# Side-chain swaps in a minibinder against a site-specific integrase

The target was a site-specific integrase from Alphaproteobacteria, possibly a single domain of it.

Target sequence: MQLFDPSGARKYLTVSERTAFLKVAERAPRDVRTLAMTLAWSGCRLSEALALTADRVDLAGGVLVFESLKKRQGGIYRAVPVPPALLEALDLVHGVREAQARRDRGRSLRLWPVARMTGWRMVHRVMTEAGLSGPAASPKGLRHAFGVAAV

Starting binder: MRFEPNGDFHNAAVNSLEHELLQAGGDSARLLALFDRLLALAIRYQIDLEGFFEAVRQRFREFRAEYGSSAHEKQFELILRRIREIRERLRRQ

All structures and effects on binding described here came from computation, and none was measured.

## The binder's first helix

Trial 1 made the swap Glu18→Phe in the binder, where the glutamate had rested against target Val15. In predicted binding, the variant roughly matched the parent sequence, the best design so far, and was not kept. Phenylalanine met the same valine, so the larger hydrophobic surface apparently found nothing more to use.

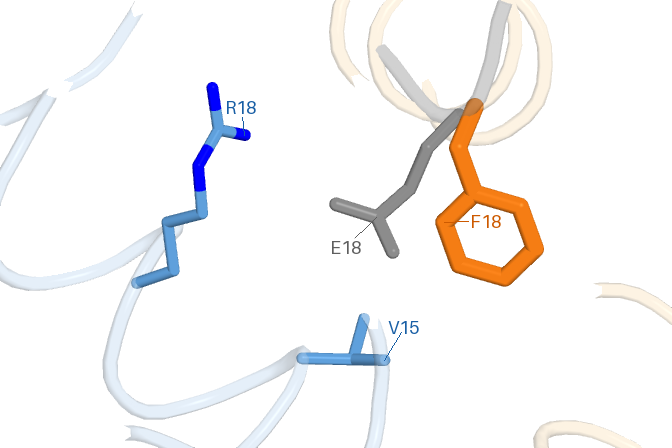
Glu18→Phe near target Val15 and Arg18, with the old side chain gray, the new one orange and target residues blue. Each close-up shows one of several predicted models, with close polar atoms joined by dashes; the text follows the consensus of the predictions, so the two can differ.

Trial 2 was Asn11→Phe + Ile47→Glu. Asn11 had lain against target His144 and Phe146, while Ile47, in a loop, had no stable contact. The pair was a large predicted improvement and was carried forward. Phe11 kept those partners and reached target Ser42 and Gly43, and binder Asn15 gained a hydrogen bond to the target Trp41 backbone. Glu47 only grazed target Ala79. An aromatic ring plausibly filled this partly aromatic patch better than a small amide, though neither swap was tested alone.

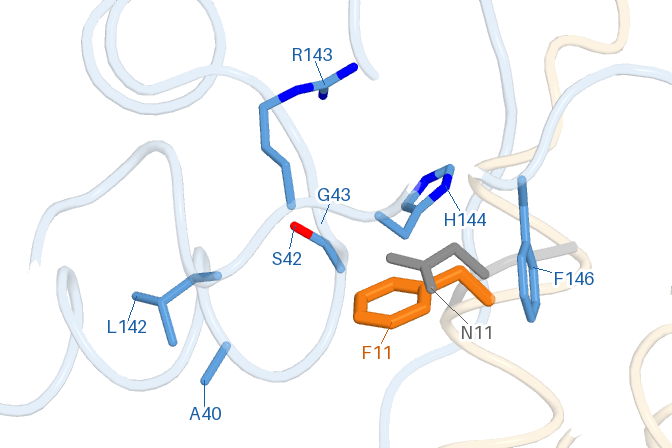
Asn11→Phe among target Ser42, Gly43, His144 and Phe146.

Trial 3 combined Phe11→Gln + Tyr45→Phe, changing that ring and a second-helix tyrosine lying on target Val63 and Ala79. The binder showed a loss in predicted affinity, and both swaps were dropped. Phe45 kept the tyrosine's contacts, but Gln11 no longer reached target Ser42 or Gly43. Poorer filling there may have outweighed a new salt bridge from binder Arg44 to target Asp58.

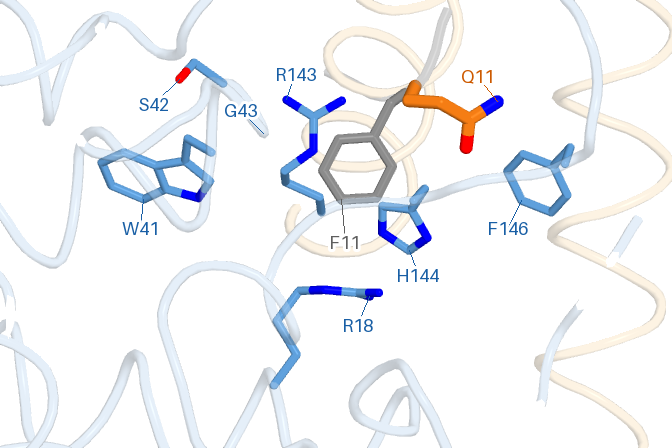
Phe11→Gln beside target Ser42, Gly43, His144 and Phe146.

## The rim of the interface

Trial 4 was Arg37→Lys, at a second-helix position with no lasting target contact. Computed binding was higher, and the swap joined the parent sequence. Lysine preserved the positive charge and only brushed target Gly61 and Gly62, too little to explain the gain.

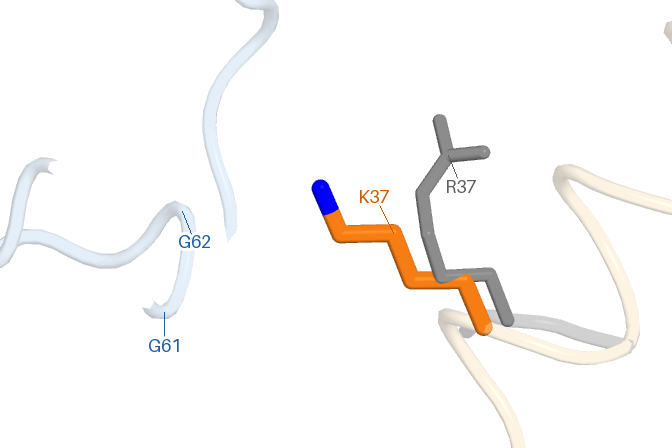
Arg37→Lys near target Gly61 and Gly62.

Trial 5 paired Ser16→Arg + Leu49→Pro. Ser16 had skimmed target Trp41, Val82 and Pro83, and Leu49 had no regular partner on the target. The modelled grip loosened, so the parent sequence stayed. Arg16 settled against target Val82 and Pro83, while Pro49 made no stable contact. A charge on that nonpolar surface, or a proline disturbing the binder's third helix, could have been responsible.

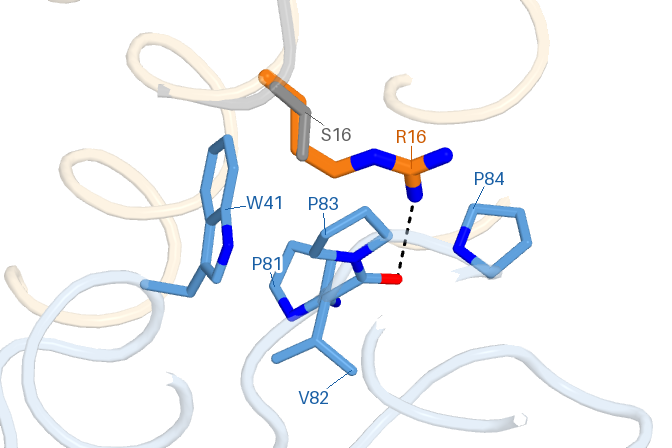
Ser16→Arg beside target Trp41, Val82 and Pro83.

## Around target Phe146 and Trp41

Trial 6 was Phe11→Trp + Ala13→Phe. In the current parent sequence, Phe11 touched target Arg18, Ser42, Gly43, His144 and Phe146, and Ala13 grazed target Pro81. The pair appeared strongly detrimental to predicted binding and was discarded. Trp11 added target Trp41 to its neighbours, and Phe13 still only grazed the proline. However, binder Asp8 lost its salt bridge to target Arg143, and binder Asn15 its hydrogen bond to the target Trp41 backbone. Extra bulk at either position may have displaced these polar contacts.

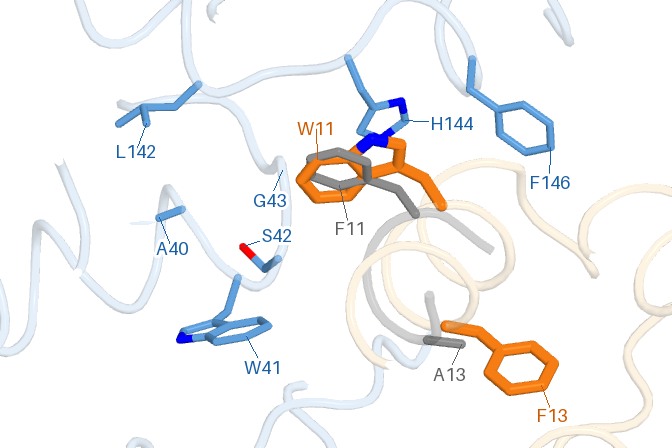
Phe11→Trp + Ala13→Phe, with target Trp41, Ser42, His144 and Phe146.

Trial 7 tested Phe11→Asn + His19→Tyr, restoring the original residue at position 11 and replacing a histidine that leaned on target Trp41. The variant fell far short of the parent sequence in predicted binding and was set aside. Tyr19 kept the tryptophan contact. Asn11 hydrogen-bonded to the target His144 backbone and touched Phe146, but gave up the ring's other partners. Binder Asp8 also lost its hydrogen bond to target His144. New hydrogen bonds, here and from binder Arg59 and Glu66, seemed poor compensation, although Tyr19 may have contributed to the loss.

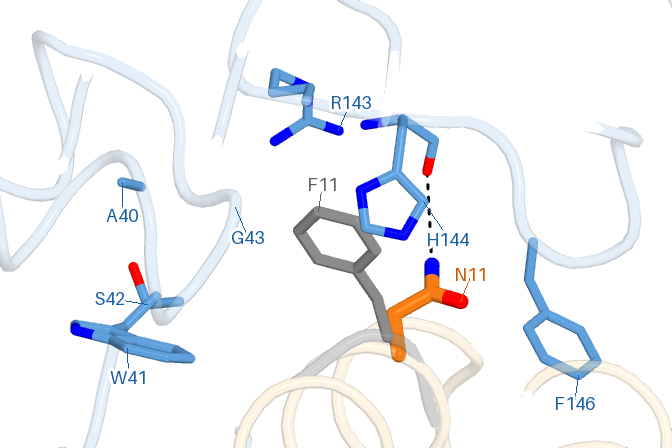
Phe11→Asn among target Ser42, Gly43, His144 and Phe146.

## The binder's strand and the surface near target Pro81

Trial 8 was Asn6→Tyr + Ala13→Met. These residues had only light contact, with target Arg78 and Pro81 respectively. In terms of predicted binding, this was a large step backward, and it was not kept. No reliable bound arrangement emerged. Both swaps added bulk, so crowding was a possible cause.

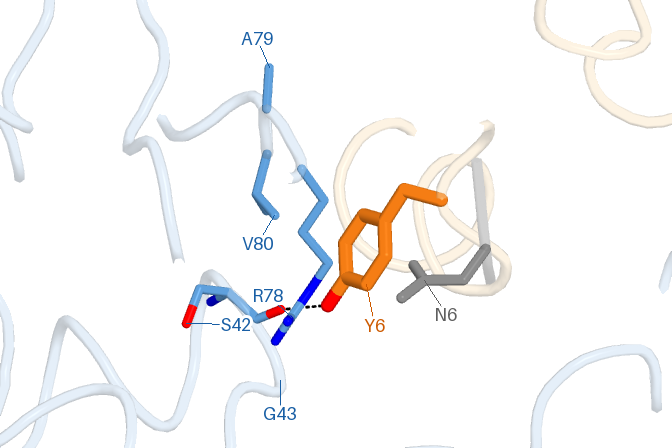
Asn6→Tyr with target Arg78, Ala79 and Val80.

Trial 9 made the single swap Phe3→Arg in the binder's strand, where the ring had lain across target Val65, Tyr77, Arg78 and Ala79. Predicted affinity dropped sharply, and the parent sequence stood. The variant could not be placed on the target with confidence. Phe3 probably served as a hydrophobic anchor, a role ill suited to a flexible cation beside target Arg78.

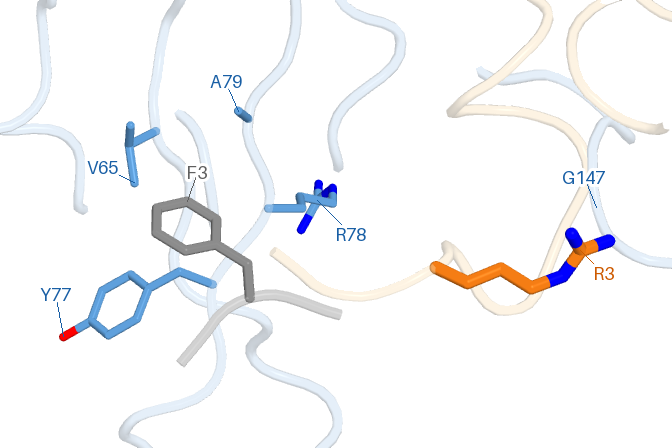
Phe3→Arg laid onto the parent sequence's pose, near target Val65, Tyr77, Arg78 and Ala79.

Trial 10 was Leu38→Val, shortening a second-helix side chain that rested on target Pro81. Computed binding was lower, and leucine was retained. Valine made no lasting target contact, presumably because it was too short to reach the proline ring.

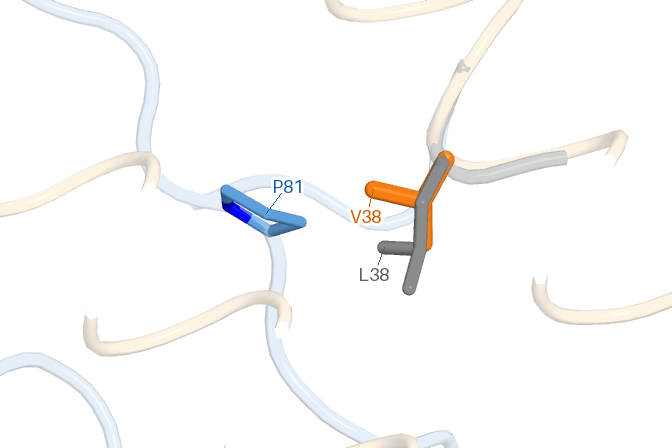
Leu38→Val opposite target Pro81.

Trial 11 combined Phe3→Ile + Ala12→Lys, changing the strand's ring and a small residue against target Pro81. The modelled grip loosened greatly, and both swaps were dropped. Ile3 kept target Val65 and Arg78 but lost Tyr77 and Ala79, while Lys12 spread onto target Ser42 and Val80. The binder shifted, picking up some contacts but breaking its Asp8 salt bridges to target Arg78 and Arg143. A smaller anchor, a long side chain in a tight space, or both may have moved it.

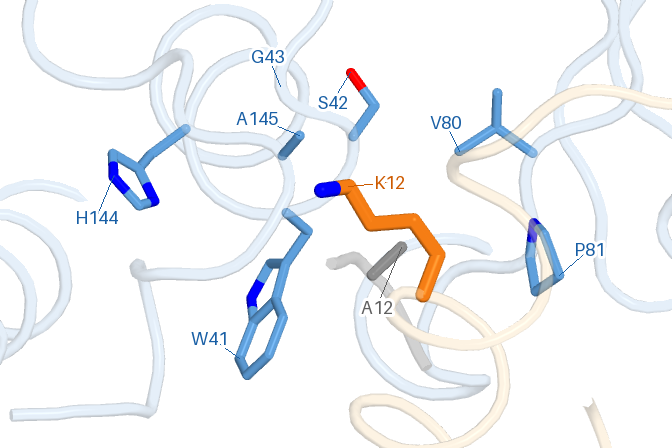
Ala12→Lys beside target Ser42, Val80 and Pro81.

## Contacts across the helices

Trial 12 was Phe11→Gln + Tyr45→Arg, replacing the ring on the target's His144 and Phe146 patch and the tyrosine on target Ala79. The pair appeared very harmful to predicted binding and was discarded. The binder adopted a different pose, with Gln11 lacking stable contact and Arg45 forming a salt bridge to target Asp58. Trial 3 had carried the same glutamine at less cost, which suggested that position 45 preferred an aromatic ring to a charge, although the parent sequences also differed at position 37.

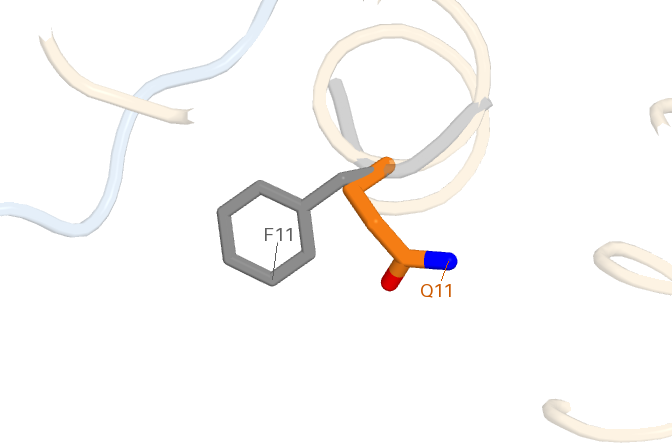
Phe11→Gln with the old binder laid onto the new pose, where no target residue was close enough to draw.

Trial 13 tested Arg59→Glu, reversing a third-helix charge that sat near the similarly charged target Arg18. The variant badly underperformed the parent sequence in predicted binding and was not kept. Glu59 formed no salt bridge and only brushed target Val15. Binder Asp8 lost its bridge to target Arg143, and binder Val14 came off target Phe146. Removing an apparent repulsion seemed to unsettle the first helix, for reasons the contacts left unclear.

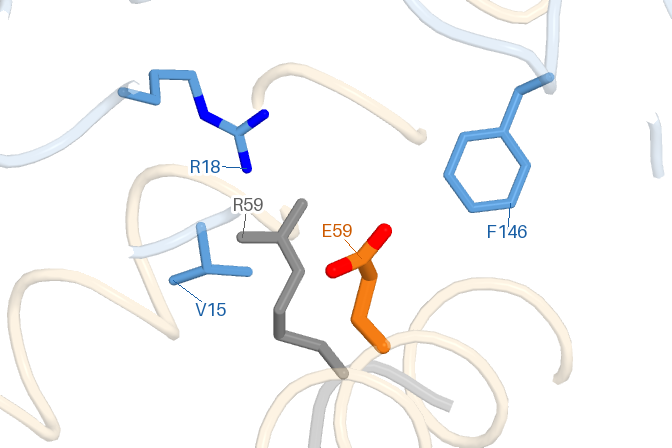
Arg59→Glu near target Val15, Arg18 and Phe146.

## The binder's N-terminal segment

Trial 14 was Gly7→Ala + Ile79→Val. Gly7 had lightly touched target His144 and Phe146, and Ile79, in the fourth helix, had no stable target contact. The pair improved predicted binding and was carried forward. Ala7 grazed target His144 and Gly147, and Val79 still had no partner. Binder Asn6 gained a hydrogen bond to the target Ala79 backbone, while binder Asp8 lost its packing against target Arg78 but kept the salt bridge. Alanine favors helices more than glycine and may have steadied the first helix, though its effect was not isolated.

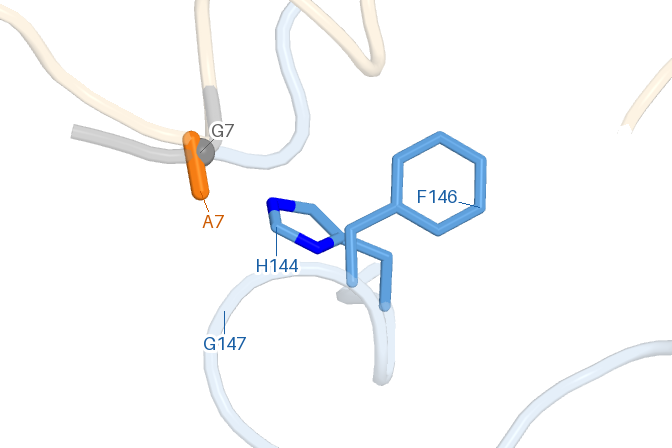
Gly7→Ala beside target His144, Phe146 and Gly147.

Trial 15 paired Met1→Arg + Asn6→Asp. Met1 had rested on target Arg56 and Tyr77, and Asn6 had touched target Arg78 while bonding to the Ala79 backbone. The binder showed a large loss in expected affinity, so the parent sequence stayed. No dependable pose was found. Arg1 might have been repelled by target Arg56, and aspartate lacks the amide hydrogens that Asn6 may have donated.

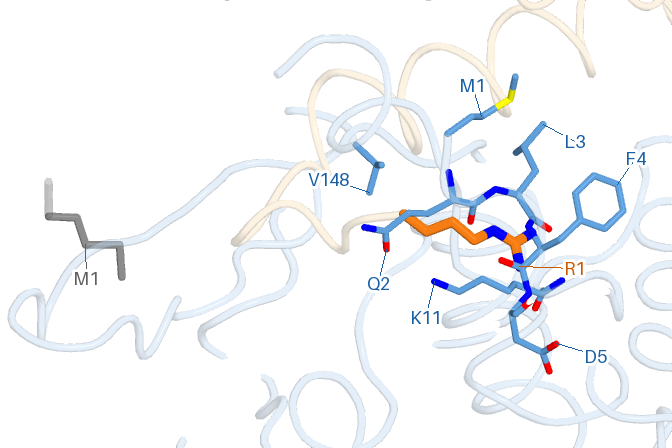
Met1→Arg laid onto the parent sequence's pose, near target Met1, Leu3, Phe4 and Lys11.

Trial 16 was Phe3→His + Ala13→Val, changing the ring on target Val65 and Tyr77 to Ala79, and the alanine skimming target Pro81. Computed binding was much lower, and the swaps were dropped. His3 held no stable contact, binder Glu4 came off target Ile76, and Val13 still only skimmed the proline. A smaller, more polar ring was probably an inadequate anchor, although Val13 may have shared the blame.

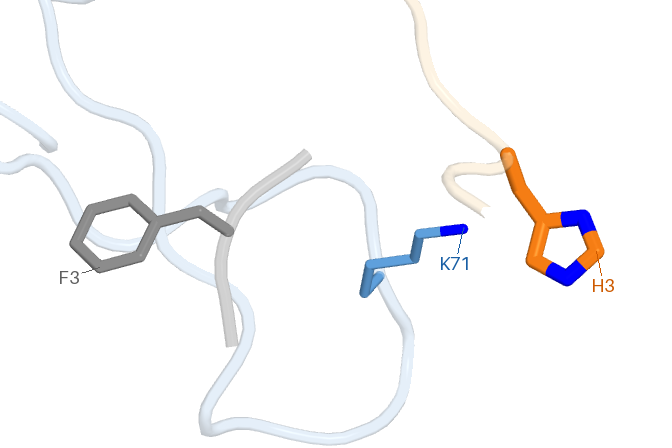
Phe3→His with the old binder laid onto the new pose, near target Lys71.

## What the target wants from a binder

The best design came from trial 14 and carried Gly7→Ala + Asn11→Phe + Arg37→Lys + Ile47→Glu + Ile79→Val. Its predicted binding was far better than the starting binder's, with a confidently modelled interface.

Final binder: MRFEPNADFHFAAVNSLEHELLQAGGDSARLLALFDKLLALAIRYQEDLEGFFEAVRQRFREFRAEYGSSAHEKQFELVLRRIREIRERLRRQ

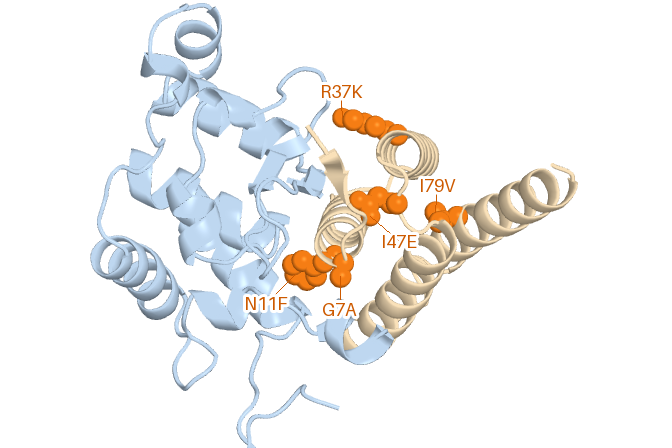
The final complex, with the target pale blue, the binder pale orange and side chains that differ from the start as orange spheres.

The predictions favored phenylalanine at two binder positions. Phe3 covered target Val65 and Tyr77 to Ala79, on a strand paired with the backbone of target Tyr77. Phe11 filled the patch formed by target Arg18, Ser42, Gly43, His144 and Phe146. Every variant replacing either ring fared worse, though most carried a second swap.

Around these anchors, the models favored leucine's reach at binder position 38 for target Pro81, and an aromatic residue at 45 for target Val63 and Ala79. The best design also had Asp8 bridging target Arg78 and Arg143, with Asn6 and Asn15 bonding to the target backbone. Lysine at 37 and arginine at 59 were preferred without a clear structural reason, while position 18 tolerated glutamate or phenylalanine.

The predictions argued against reversing the charge at 59 and, less directly, against enlarging Ala12 or Ala13, adding charge at 1, 6 or 16, or placing proline in the third helix. New contacts that came at the expense of the Asp8 salt bridges were not rewarded.